# Mutations in a minibinder against a DUF5082 domain-containing protein

Target, a DUF5082 domain-containing protein: MLSKYYPEIMKIQLREFKRLSKAHEKAIERLMKMNEPDNMQSHTTQRYWQTHNKIEQCEKEMRTIIEELNELEKRFHWLDNLHQERFHFLTKDEELFKKITGLMDIYK

Starting binder: PPPPSTTPTRRRRRRRRRKIIKAALEEYAFVFYILQQKRARAAEAAANGDSEEYEELLQQIEEAQESMEFFQRLVKKLQ

Backbone model:
Amino acid sequence: MLSKYYPEIMKIQLREFKRLSKAHEKAIERLMKMNEPDNMQSHTTQRYWQTHNKIEQCEKEMRTIIEELNELEKRFHWLDNLHQERFHFLTKDEELFKKITGLMDIYK
Amino acid sequence: PPPPSTTPTRRRRRRRRRKIIKAALEEYAFVFYILQQKRARAAEAAANGDSEEYEELLQQIEEAQESMEFFQRLVKKLQ
Repeated sequence: MLSKYYPEIMKIQLREFKRLSKAHEKAIERLMKMNEPDNMQSHTTQRYWQTHNKIEQCEKEMRTIIEELNELEKRFHWLDNLHQERFHFLTKDEELFKKITGLMDIYK
Repeated sequence: PPPPSTTPTRRRRRRRRRKIIKAALEEYAFVFYILQQKRARAAEAAANGDSEEYEELLQQIEEAQESMEFFQRLVKKLQ
């Protein structure tokens, strides 16, 4: 059952989000230093744009992970409901279901 | 001497990923089986003129297809 791995799948996504959050924070700090009056002469337009683009990319990737986490929750809830129906359904065609799942094991 | 912890941790993560992939493929096969049964039932509902059941089954078929695509994306991400 895939649902038994839900915490591990969620941890994979949260670990990636945490990495991005740290990179985002560092990029914001770098941009703030570039905008300080004492440092205005120490950066180029290219460096400013690169830092700004890094911030935007982190935000985009973080939003994508949030969307993926929301989809993960919906799909697992849907799947759990489907498995509750499967007990009724499997009593009618259990042999075919076992054949299909057996074929999936061959492709390990 | 540097600790060898990175190698065992890396191997353990690979084993867990393979288990998750296997479970996702099993759910894919299960949902595919359910999808085929709902398609057959939809054809029967259409033949019987049961438009309410037919529309309900079409929605369930779409949800099953979306879930199969989700499991494929999950497998791809973990490979």

All structures and effects described here come from a structure prediction model and may differ from real binding.

## F30I

F30, on the binder's first helix, rests against the target's L82, H83 and R86. With isoleucine there, the model finds binding less likely, so the starting design remains the incumbent. I30 makes no stable contact, and binder E27 loses its hydrogen bond to the backbone of target L2. The shorter, branched side chain probably cannot cover the surface that a ring reaches.

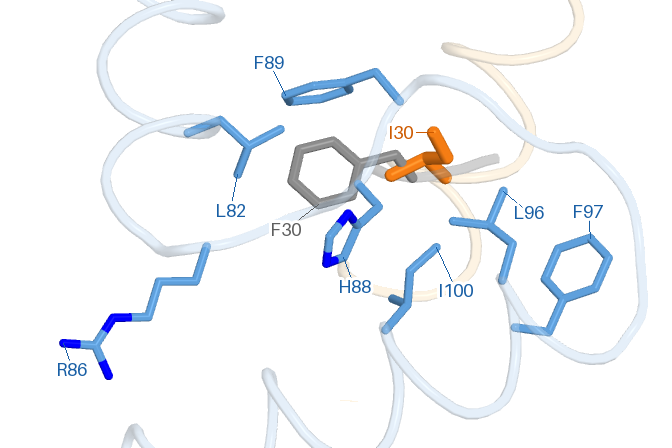
F30I, with the old side chain in gray, the new one in orange and target residues, including L82, R86 and F89, in blue. Dashes in these pictures mark polar contacts in a single prediction; a bond that most other predictions lack is treated as absent in the text.

## A29V

The neighboring A29 has no lasting contact with the target. Valine leaves the predicted chance of binding about the same and is not kept. It too fails to engage the target.

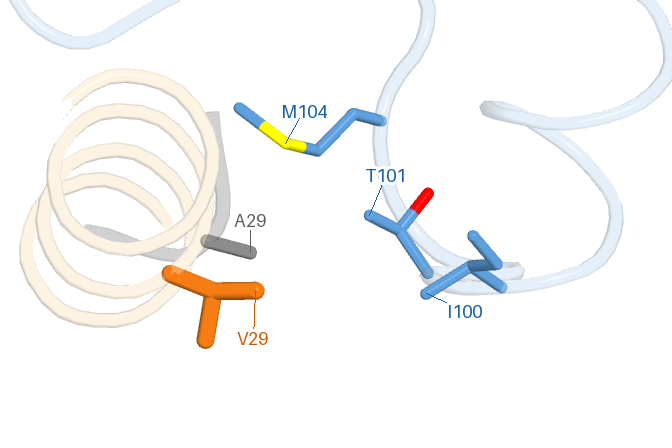
A29V near target I100, T101 and M104.

## F70W

On the binder's second helix, F70 lies against target E71, L72, R75 and F76. The tryptophan mutant is about as likely to bind, by the model, and the incumbent stays. The larger ring trades E71 for L2, while binder R73 comes near the like-charged target R75. Extra aromatic surface apparently brings no net benefit.

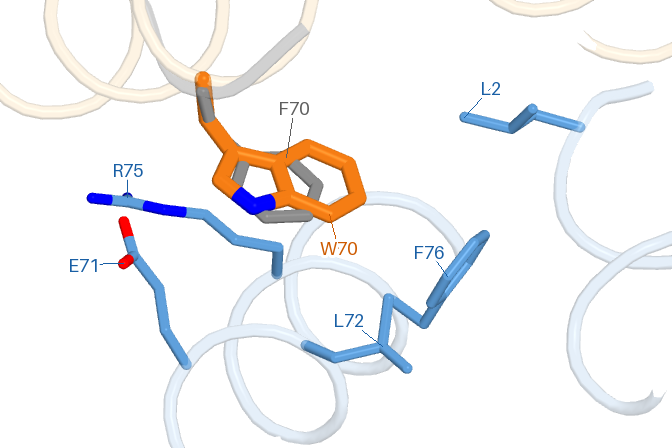
F70W with target L2, E71, L72, R75 and F76.

## R16H and Y33L

In the first helix, R16 grazes target E8, and Y33 has no regular partner. Mutating both lowers the predicted likelihood of binding, and the pair is dropped. The model cannot place this mutant with confidence, and neither mutation can be singled out.

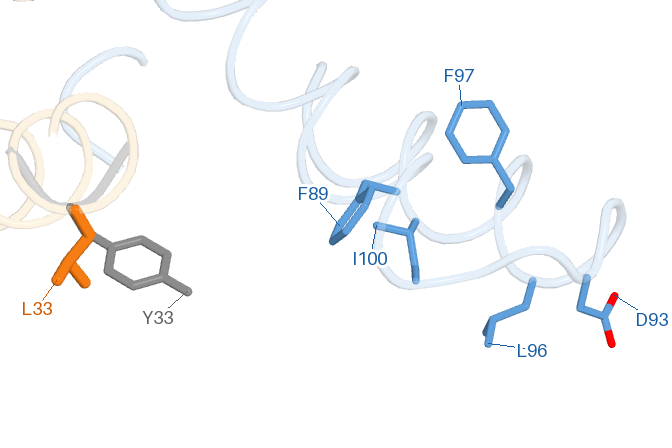
Y33L near target F89, L96, F97 and I100.

## F71L

Binder F71, in the second helix, packs against target L2 and L79. Leucine makes binding more likely, by the model, and this mutant becomes the incumbent. L71 only brushes those leucines. Binder E63 gains a hydrogen bond to target W78, while E27 loses its bond to the L2 backbone. A smaller hydrophobic residue may let the helices settle more comfortably against the target.

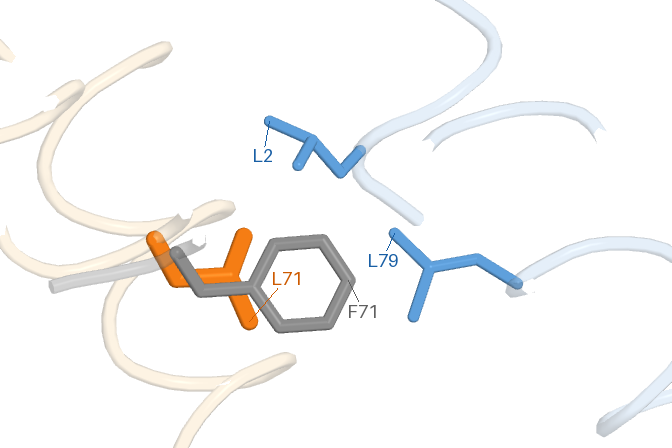
F71L with target L2 and L79.

## E63Y and A64Y

Binder E63 and A64 both touch target W78, E63 also through its new hydrogen bond. The double tyrosine mutant is far less likely to bind, according to the model, and is discarded. No reliable pose emerges. Two large rings may crowd W78, although their separate effects are unknown.

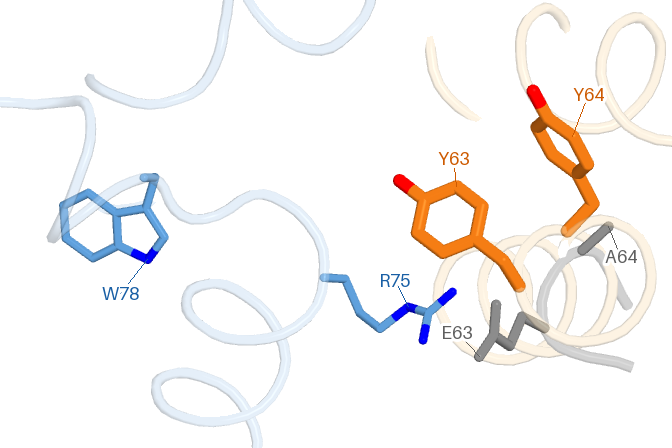
E63Y and A64Y beside target R75 and W78.

## F30D and R73N

This mutant replaces F30, which covers target L82, H83 and R86, and R73, which forms a salt bridge with target E71. Predicted binding becomes much less likely, and the incumbent stands. The binder's position is now uncertain. Putting a charge beside L82 in place of a ring is plausibly costly, as F30I also suggests, but losing the salt bridge could contribute.

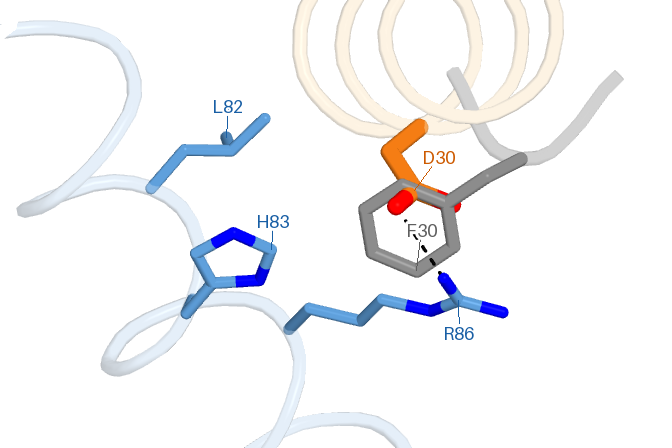
F30D with target L82, H83 and R86.

## E63Q

Here E63, packed against and hydrogen-bonded to target W78, changes alone. The model sees essentially no difference in the chance of binding, so glutamate stays. Q63 still lies against W78 but hydrogen-bonds to target R75, as does binder S67. A neutral polar residue of similar size seems to serve equally well.

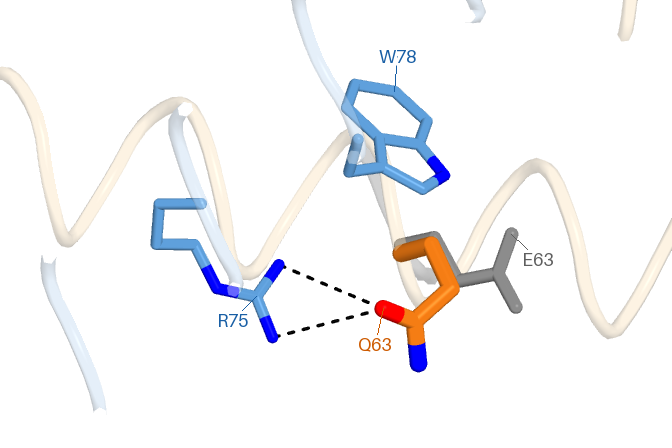
E63Q with target R75 and W78.

## E27S and F70A

Binder E27 touches target L2, L79 and H83 and hydrogen-bonds to the histidine, while F70 covers E71, L72, R75 and F76. Shortening both leaves a mutant far less likely to bind, by the model, and it is set aside. It has no dependable pose. Contact surface is removed from both helices at once, so this mutant cannot show which loss matters more.

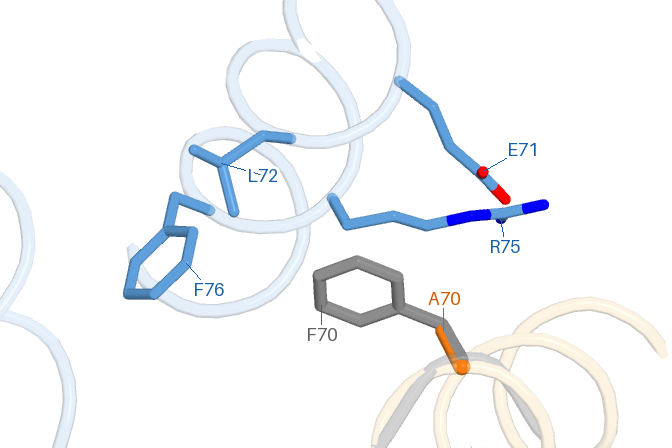
F70A, laid onto the earlier design's pose, with target E71, L72, R75 and F76.

## R41I and E66D

Binder R41 makes no sustained target contact, whereas E66 forms a salt bridge with target R75. The modelled chance of binding falls, and neither mutation is retained. I41 remains uninvolved, and D66 scarcely reaches R75. Aspartate keeps the charge but is one carbon shorter, so lost reach is a likely cause, though R41I may play a part.

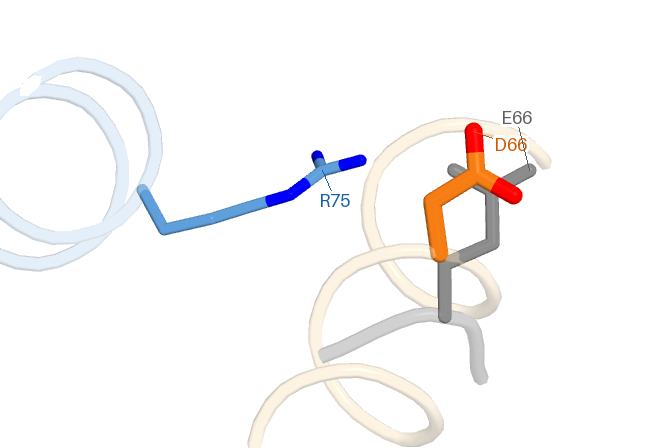
E66D beside target R75.

## S67T

S67, on the binder's second helix, sits against target W78. The threonine mutant is more likely to bind, by the model, and takes over as incumbent. T67 reaches L79 as well as W78, suggesting that its added methyl group fills a small hydrophobic gap. Farther away, binder F30 picks up target F97, and Y33 meets L96 and I100.

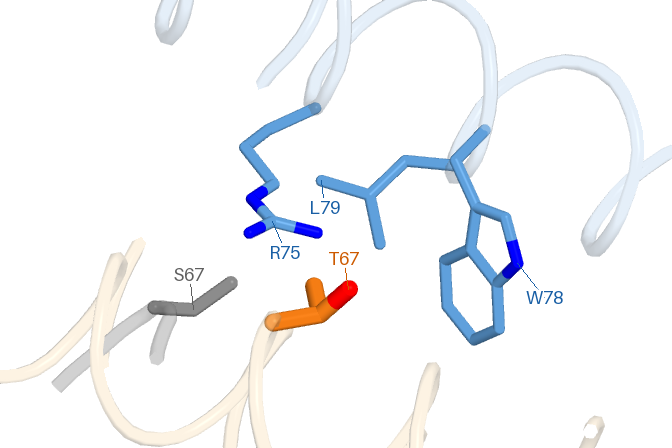
S67T with target R75, W78 and L79.

## A64K and Q79W

Binder A64 lies against target W78, while the terminal Q79 has no settled contact. Together, these mutations make binding far less likely in the model, and both are rejected. The pose is unresolved. This is another pairing that enlarges residue 64, which suggests limited room beside W78 without proving it.

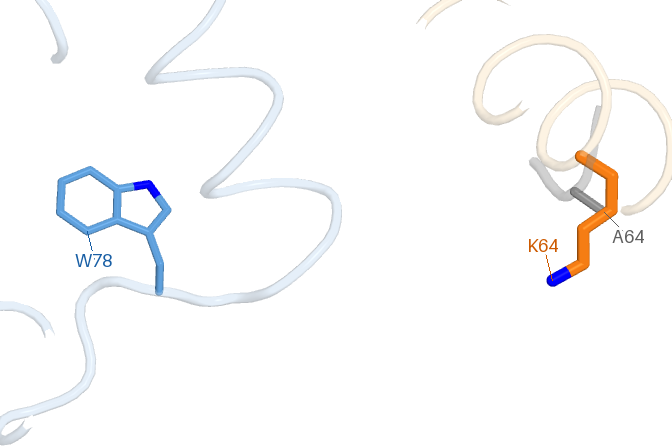
A64K beside target W78.

## F30Y

Binder F30 now touches target L82, H83, R86 and F97. Tyrosine leaves the predicted likelihood of binding roughly level, and phenylalanine is retained. Y30 loses F97 but holds the other contacts. Set beside the isoleucine and aspartate mutants, this points to the aromatic ring as the useful feature.

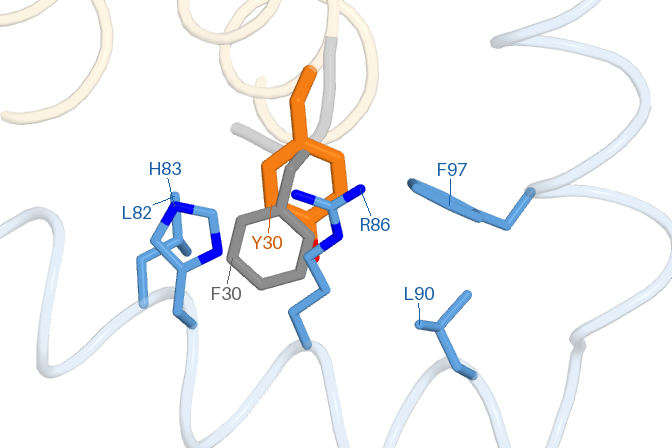
F30Y with target L82, H83, R86, L90 and F97.

## A24L

A24, in the binder's first helix, touches target L2. By the model, the leucine mutant is less likely to bind, and the incumbent holds. L24 still contacts L2, but binder A23 and L74 no longer do. The added bulk probably displaces L2 from a snug site between the helices.

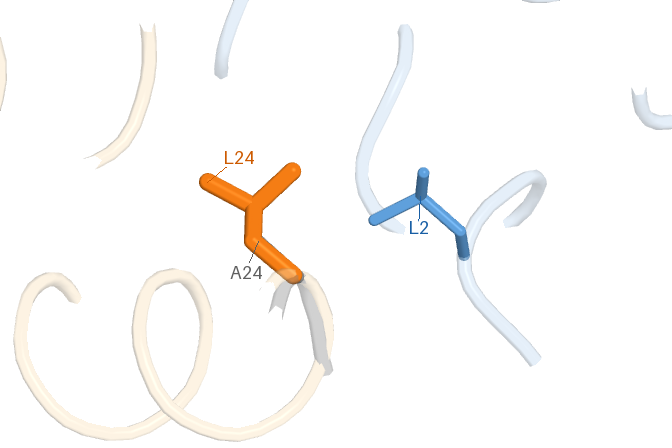
A24L beside target L2.

## R16M and A29D

In the incumbent, R16 rests on target E8, and A29 lightly touches target I100 and M104. The double mutant has a higher predicted chance of binding and becomes the incumbent. M16 packs against Y5 as well as E8, D29 makes no persistent contact, and binder L78 gains target I12. The contacts of F30 with F97 and of Y33 with L96 and I100 disappear, so they seem dispensable. Better hydrophobic packing along the target's first helix may explain the gain, but neither mutation is tested alone.

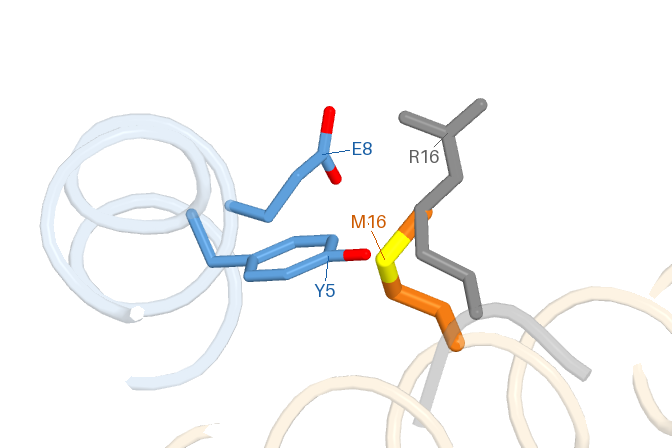
R16M with target Y5 and E8.

## Q59N and F70A

Binder Q59 has no consistent target contact, while F70 still spans target E71, L72, R75 and F76. The model rates this mutant about as likely to bind as the incumbent, which stays. A70 touches only R75. Binder E63 exchanges its hydrogen bond with W78 for a salt bridge and a backbone hydrogen bond with R75, perhaps compensating, although R73 loses its salt bridge to target E71. That the ring can go casts suspicion on E27S in the earlier pairing, but the surrounding sequence has since changed.

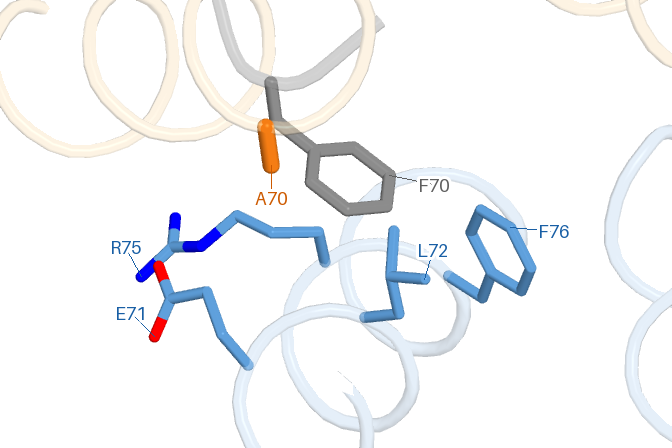
F70A with target E71, L72, R75 and F76.

## M16V

Binder M16 contacts target Y5 and E8. With valine, the modelled chance of binding hardly moves, and methionine stays. V16 touches only E8, so reaching Y5 is unlikely to be the sole reason the R16M and A29D pair helps.

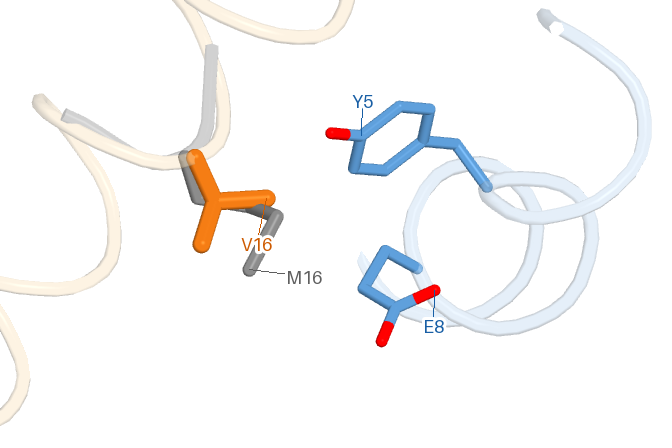
M16V with target Y5 and E8.

## Q65E

Q65, on the binder's second helix, makes no stable target contact. Glutamate is neutral for the predicted likelihood of binding and is not adopted. E65 finds no partner either, which probably explains why its charge matters little.

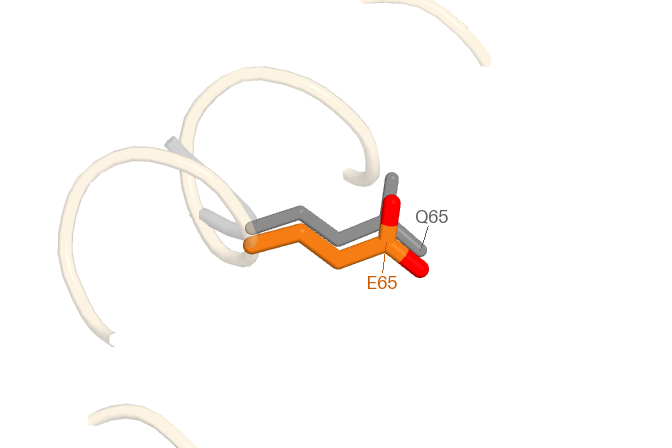
Q65E, with no target residue close enough to be drawn.

## The design carrying R16M, A29D, S67T and F71L

The best design overall is far more likely to bind than the starting one, by the model, and its interface is confidently predicted.

Final binder: PPPPSTTPTRRRRRRMRRKIIKAALEEYDFVFYILQQKRARAAEAAANGDSEEYEELLQQIEEAQETMEFLQRLVKKLQ

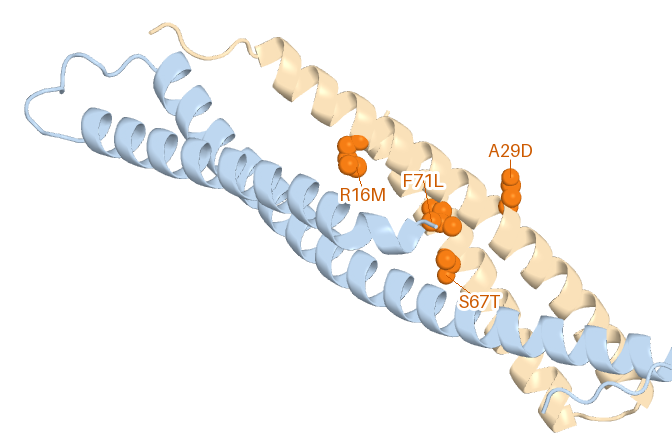
The whole final complex, with the target in pale blue, the binder in pale orange and side chains that differ from the start as orange spheres.

The predictions favor a binder whose two helices fit closely around the target's L2, W78 and L79, with side chains of modest size: alanine at binder position 24, threonine at 67, leucine at 71 and probably alanine at 64. Target L82, H83 and R86 are best met by phenylalanine or tyrosine at 30. Binder I20, A23, L74 and L78 pack along target Y5, I9 and I12, and at nearby position 16 methionine and valine do about equally well.

Among polar contacts, the predictions support keeping E27 against target H83 and the full reach of E66 toward R75, although both inferences rest on double mutants. Position 63 accepts glutamate or glutamine. Binder R73 and K77 pair with target E71 and E68, but neither is tested alone. Position 70, despite its broad contact, tolerates tryptophan and, in one context, alanine. The changes to avoid, by the model, are added bulk at 24 and probably 64, loss of the ring at 30, and shortening 27 and 70 together.